# Mutating a nanobody against a Roseovarius DUF465 protein

The target was a DUF465 domain-containing protein from Roseovarius.

Target sequence: MSQLPKEFYDEFPDHADQIKKLEAENPDFRAKALRYHELQRAAHRAEMDEEPQSQEADVEMMKERDTMRDELMRHIMI

Starting nanobody, numbered sequentially along its chain: QVQLVESGGGLVQAGGSLRLSCAASGSVSGIKFSGWYRQAPGKQRELVAAINSGGSTLYADSVKGRFTLSRDNAKNTVYLQMNSLKPEDTAVYYCNVAKEGDYWGQGTQVTVSS

This is the structural model for those sequences.
Amino acid sequence: MSQLPKEFYDEFPDHADQIKKLEAENPDFRAKALRYHELQRAAHRAEMDEEPQSQEADVEMMKERDTMRDELMRHIMI
Amino acid sequence: QVQLVESGGGLVQAGGSLRLSCAASGSVSGIKFSGWYRQAPGKQRELVAAINSGGSTLYADSVKGRFTLSRDNAKNTVYLQMNSLKPEDTAVYYCNVAKEGDYWGQGTQVTVSS
């Protein structure tokens, strides 16, 4: 049973089977995917200006998000 | 062990197109993954597009529908066709190959003017 958000699968629609396999076999992948989703939601809230924050904090959040996205993409492809 | 040579970068107007090439040489058997990263000034490097040994492709959301990755196995070359270019696509583009580790090209500059 998948515990990753539907939004994650929607981002990589042609790779659902590989994502399911990684979710079952790779705890680090699952943790990164959940953290990535959390960061995507935080970026959306900052963009909507719902929780004003320092520019430094926003930059670091976006860097972490982008790093995790790239690592997840590599896992999906290898 | 694997050498990568990039070409095809340059200056282009917004809405234009460029085609990047990445030729691999040396010990090219056993490559798991080939693709392109990019790094804009003041930003970290990001994965743009990738193709695996089975021919499956994956694209960053920011380039989906505009960029197409293809591969010519006879020439050990991957191509990135970049259409509908935007100023935010301006970056140094790096070819990457994953085998027993990562191999990188020297980078080719892409500049998109408005």
């Amino acid at each position: 049973m998948s515990q990753l958000p539907k939004e994650f699968y929607d981002e990589f629609p042609d790779h659902a089977d590989q994502i399911k396999k990684l979710e079952a076999e790779n705890p680090d992948f699952r943790a990164k995917a959940l953290r990535y989703h959390e960061l995507q939601r935080a970026a959306h809230r900052a963009e909507m200006d719902e929780e004003p924050q320092s520019q430094e904090a926003d930059v670091e959040m976006m860097k972490e998000r982008d790093t995790m996205r790239d690592e997840l993409m590599r896992h999906i492809m290898i | 062990q694997v050498q990568l040579v990039e070409s095809g970068g340059g200056l282009v107007q917004a809405g234009g197109s460029l085609r990047l090439s990445c030729a691999a040489s040396g010990s090219v058997s056993g490559i798991k993954f080939s693709g392109w990263y990019r790094q804009a000034p003041g930003k970290q490097r990001e994965l743009v597009a990738a193709i695996n040994s089975g021919g499956s492709t994956l694209y960053a959301d920011s380039v989906k529908g505009r960029f197409t990755l293809s591969r010519d196995n006879a020439k050990n070359t991957v191509y990135l066709q970049m259409n509908s270019l935007k100023p935010e696509d301006t970056a140094v583009y790096y070819c990457n190959v994953a085998k027993e580790g990562d191999y990188w090209g020297q980078g080719t500059q892409v500049t998109v003017s408005s």

Every structure and effect on binding described here was computed, not measured.

## V28I and G30N

What V28I and G30N did, basically, was leave predicted binding about as it was. Both positions lay in the binder's CDR1, and neither kept a steady contact with the target before or after mutation, which probably explains the indifference. The starting design remained the running best.

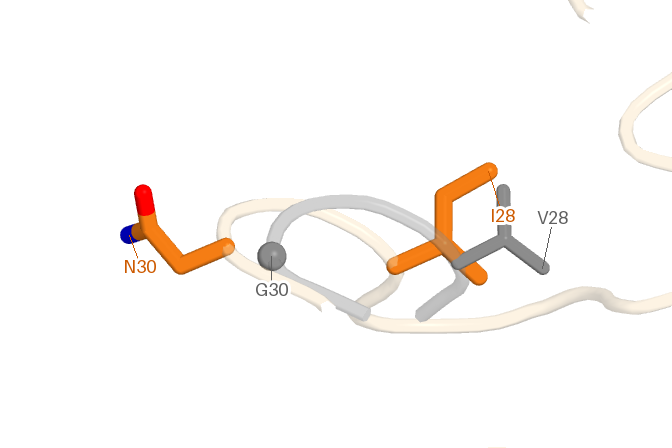
V28I and G30N, with old side chains in gray and new ones in orange; target residues, otherwise blue, are too distant to appear. In every panel, a dashed line is a polar contact in that particular model; the text follows the consensus of the predictions, so the two can differ.

## L58M and D102E

The prediction gave reason to expect that L58M with D102E made binding stronger. In CDR2, M58 nestled against the same largely hydrophobic patch as the leucine had: target F12, H15, M73, I76 and M77. In CDR3, E102 preserved the salt bridge to target R74.

Elsewhere, binder D61 gained a salt bridge to target R69, while binder A50 eased away from target M77. Flexible methionine may have fitted the patch better, but the two mutations were not separated. Both were carried forward.

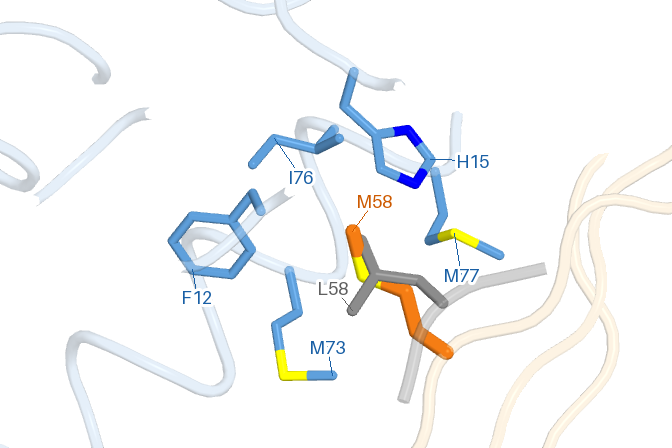
L58M among target F12, H15, M73, I76 and M77.

## F33S and N96D

Engineered into the running best, F33S and N96D greatly loosened predicted binding. In CDR1, F33 had rested against target R74, M77 and I78, while N96 in CDR3 had hydrogen-bonded to that arginine. The mutant could not be placed reliably, so its contacts were unknown. An aspartate near arginine looks attractive, but shrinking phenylalanine to serine may have removed needed nonpolar surface. Neither mutation was kept.

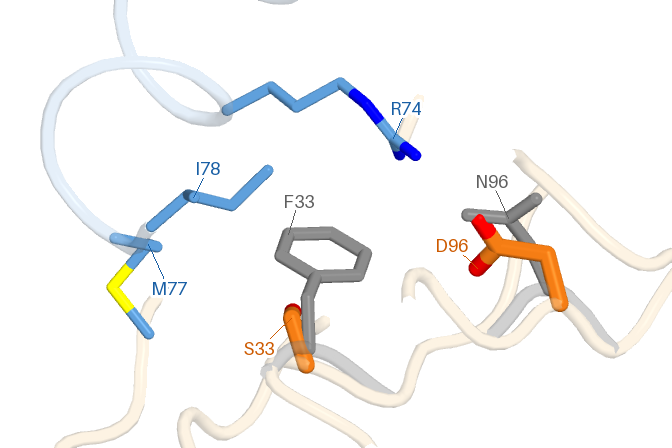
F33S and N96D superimposed on the earlier design's pose, beside target R74, M77 and I78.

## F33V and M58E

Probably, going by the prediction, F33V and M58E left the binder holding the target less tightly. No dependable bound structure emerged. Valine may have been too short to reach target R74, M77 and I78, and glutamate would have brought a charge to the greasy patch around target F12 and M73. The running best was unchanged.

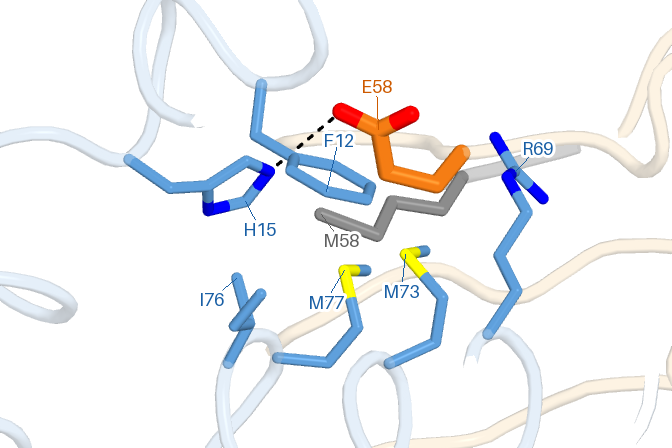
M58E with target F12, H15, R69, M73, I76 and M77.

## F33Y and E102Q

Computed for F33Y with E102Q: much weaker binding to the target. Tyrosine added a hydroxyl to a ring that had lain against target R74, M77 and I78, and glutamine removed the charge that had paired with the arginine. Either could have hurt, but the mutant's placement was too uncertain to show how. Both were discarded.

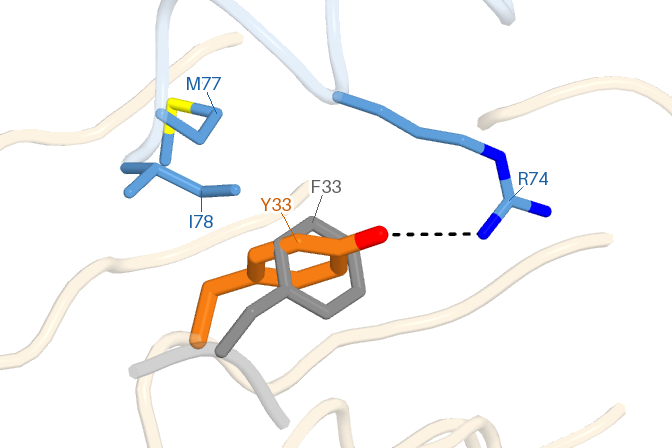
F33Y beside target R74, M77 and I78.

## F33Q, T57I and M58F

The sequence containing F33Q, T57I and M58F was predicted to bind more loosely, and its position on the target was unresolved. Binder T57 had only grazed target M77, whereas binder F33 and M58 had both been well engaged. Polar glutamine at 33 or a rigid ring at 58 therefore seemed the likelier culprits. The mutant was set aside.

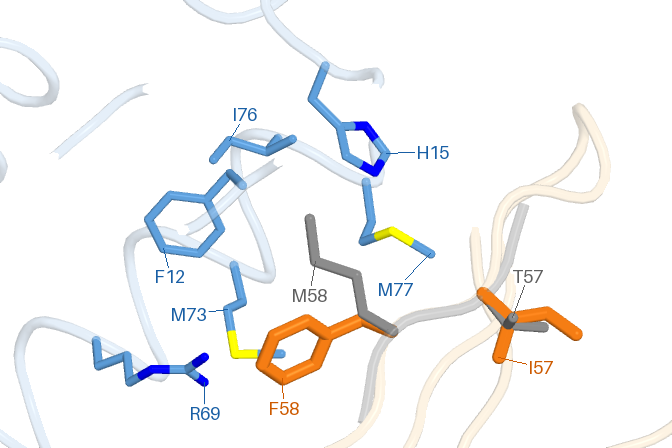
M58F and T57I superimposed on the earlier design's pose, with target F12, H15, R69, M73, I76 and M77.

## N52K, S56D and T57S

What the CDR2 mutations N52K, S56D and T57S did was sharply reduce predicted binding. Binder N52 had leaned on target M77 and hydrogen-bonded to its backbone, while binder S56 and T57 made only glancing contact. A long, charged lysine may have been unable to reproduce the short amide's geometry, though there was no trustworthy pose to confirm it. None of the three was retained.

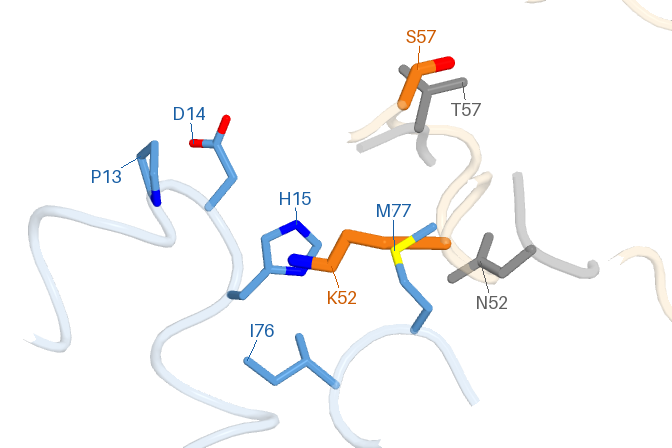
N52K and T57S superimposed on the earlier design's pose, near target P13, D14, H15, I76 and M77.

## F33L and E102D

There was reason to expect from the computation that F33L with E102D made binding stronger. Binder L33 met target R74, M77 and I78 just as phenylalanine had, so an aromatic ring was not required. The restored D102 still formed the salt bridge to target R74. With the partners unchanged, the contacts did not explain the gain, although leucine may have fitted more comfortably. This mutant became the running best.

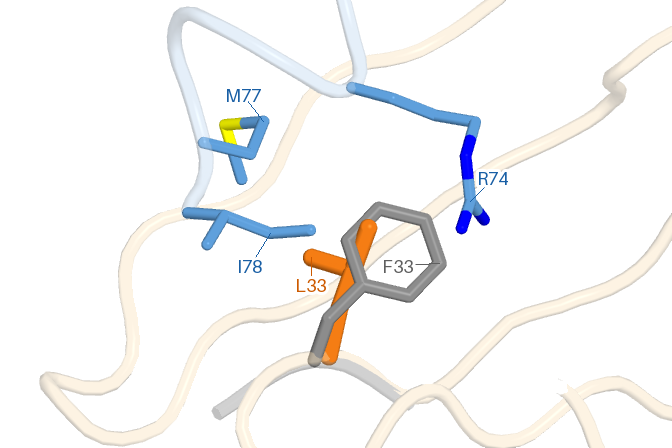
F33L beside target R74, M77 and I78.

## A50I, Y59F and A98V

Engineered into the running best, A50I, Y59F and A98V greatly tightened predicted binding. In CDR2, A50 had scarcely reached target M77, whereas I50 pressed against both M73 and M77 of the target helix. Binder position 59 still only brushed target M73, and position 98 in CDR3 stayed at the fringe of target R74 and I78.

Filling the space beside the methionines with a larger hydrophobic side chain was the most plausible explanation, although A50I was not tested alone. All three mutations were carried forward.

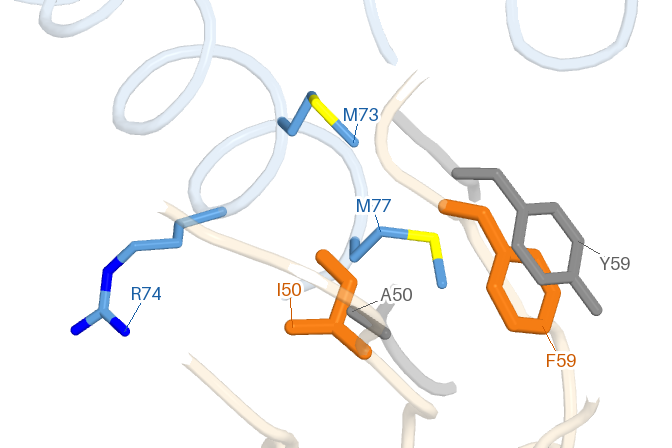
A50I and Y59F with target M73, R74 and M77.

## I50S and S56W

Probably, I50S and S56W left the binder attached far less tightly, according to the prediction. Binder S50 kept contact with target M77 but lost M73, while the bulky W56 spread across target H15, M73 and M77. The pose shifted, and the binder's framework lost hydrogen bonds from Q44 to target K63 and from L47 to target D70. The tryptophan's new contacts may thus have come at the expense of the wider fit. The running best stood.

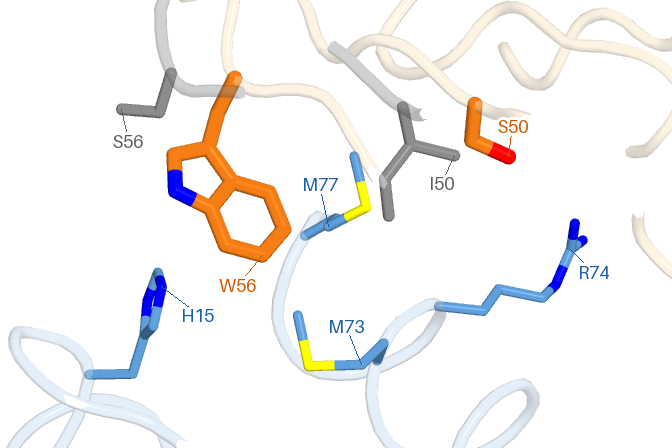
I50S and S56W with target H15, M73, R74 and M77.

## L33Y and M58I

Computed for L33Y with M58I: much weaker binding, with no reliable bound arrangement. Binder L33 and M58 had both bordered target M77. Tyrosine brought bulk and a polar tip to one site, and isoleucine brought branching near the backbone to the other. Tyrosine at 33 had now appeared in two poor mutants, which was suggestive but did not isolate it. Neither mutation was adopted.

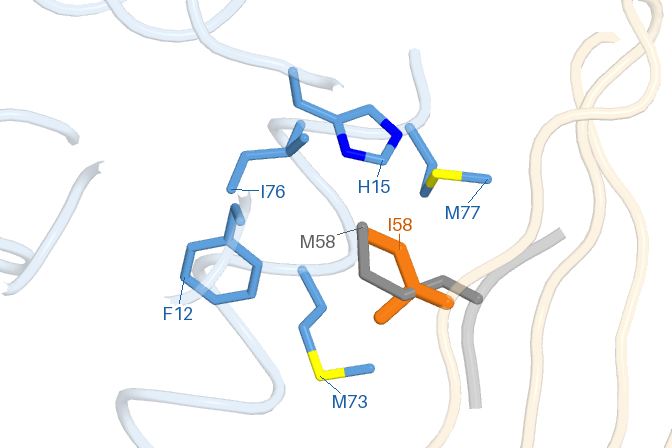
M58I among target F12, H15, M73, I76 and M77.

## I50M, F59Y and D102Q

The sequence containing I50M, F59Y and D102Q bound far more loosely in the prediction. Binder M50 still reached target M73 and M77 and added R74, while binder Y59 stayed peripheral. The clearest losses were at target R74: neutral Q102 hardly met it, and binder N96 no longer hydrogen-bonded to it. Losing the salt bridge plausibly outweighed any extra packing, and the mutant was dropped.

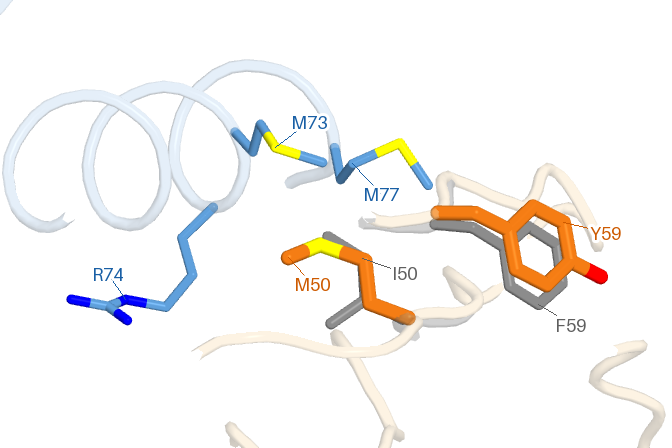
I50M and F59Y with target M73, R74 and M77.

## L33F, I50A and M58L

What L33F, I50A and M58L did, basically, was cut predicted binding steeply. All three restored starting residues. Binder F33 kept the same partners, L58 added target I76, and the backbone of binder T57 gained a hydrogen bond to target H15. However, A50 lost target M73, and binder D61 came near the similarly charged target E11. The result was consistent with a benefit from filling position 50, and the reversions were not kept.

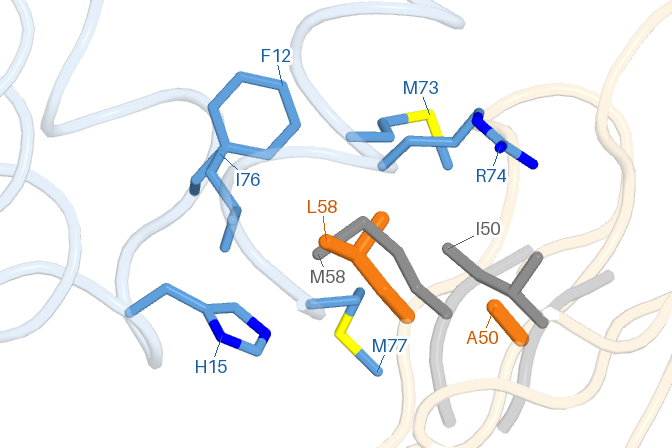
M58L and I50A with target F12, H15, M73, R74, I76 and M77.

## S56T, F59L and N96Y

S56T, F59L and N96Y could be expected, from the modelling, to make binding weaker. Binder T56 settled against target M77, and L59 remained marginal. Y96 lay against target R74 in place of the asparagine's hydrogen bond, and binder D102 lost its salt bridge, suggesting that the ring disturbed the arginine's polar surroundings. Binder K32 also lost contact with target I78, and binder D61 approached target E11. The running best was retained.

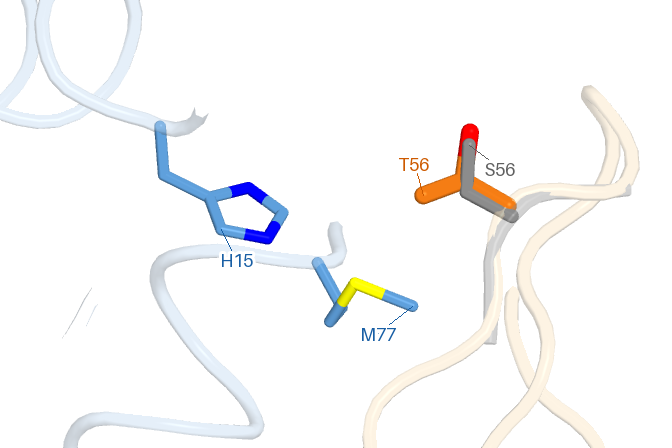
S56T near target H15 and M77.

## L33I, S56G and D102N

Engineered into the running best, L33I, S56G and D102N greatly loosened computed binding. Binder I33 kept leucine's partners, and G56, like serine, only skimmed target M77. N102 exchanged the salt bridge with target R74 for a hydrogen bond, and binder K32 again lost target I78. Because asparagine is close to aspartate in size, the missing charge was a reasonable suspect. These mutations were left behind.

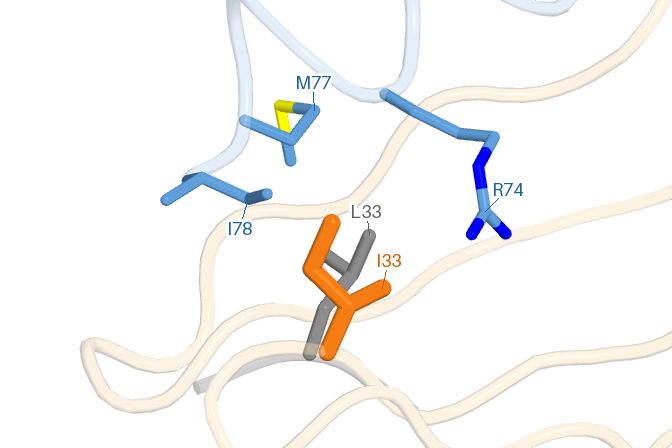
L33I beside target R74, M77 and I78.

## S56L and M58L

Probably, as modelled, S56L and M58L left the binder gripping the target less tightly. L56 gained no substantial contact, while L58 kept target F12, M73 and M77 but lost H15. Binder K32 parted from target I78, and binder D61 sat near target E11. That pairing of like charges had accompanied every design with L58, hinting that methionine seated the binder more favorably. Neither mutation was kept.

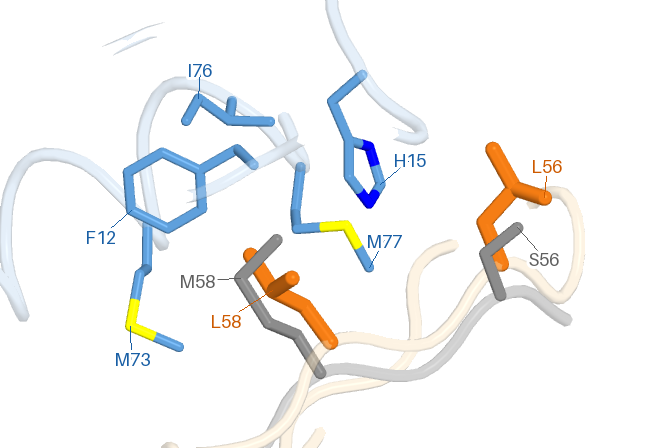
M58L and S56L with target F12, H15, M73, I76 and M77.

## The design with F33L, A50I, L58M, Y59F and A98V

The overall best design carried these five mutations. It was predicted to bind far more strongly than the starting nanobody, and its interface was modelled with confidence.

Final sequence: QVQLVESGGGLVQAGGSLRLSCAASGSVSGIKLSGWYRQAPGKQRELVAIINSGGSTMFADSVKGRFTLSRDNAKNTVYLQMNSLKPEDTAVYYCNVVKEGDYWGQGTQVTVSS

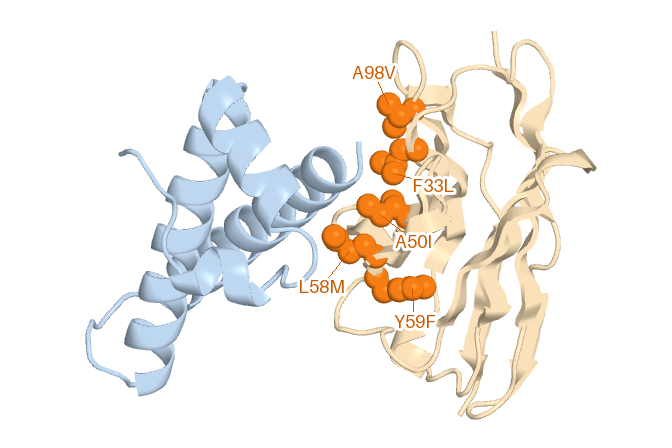
The whole final complex, with the target in pale blue, the binder in pale orange and the side chains that differ from the start as orange spheres.

## What this target wants from a binder

The predictions favored well-fitted nonpolar side chains around target M73 and M77. On the binder, that meant isoleucine at 50 touching both methionines, leucine at 33 spanning target R74, M77 and I78, and methionine at 58 extending to target F12 and H15. Since mutations always came in groups, these individual preferences remained inferences.

They also favored an acid at binder position 102, aspartate or glutamate, paired with target R74 and accompanied by hydrogen bonds to that arginine from binder Y37 and N96. Binder N52 held the backbone of target M77. The framework completed the interface, with Q44 bonding to target K63 and T67, the L47 backbone to target D70, and D61 to target R69, although binder K64 remained close to that same positive charge.

The predictions disfavored mutants with a neutral amide at binder position 102, a small or polar residue at 33, a small residue at 50, glutamate, phenylalanine or isoleucine at 58, or a replacement for N52 or N96. Added packing did not pay when it came with a shifted pose or the loss of the salt bridge to target R74.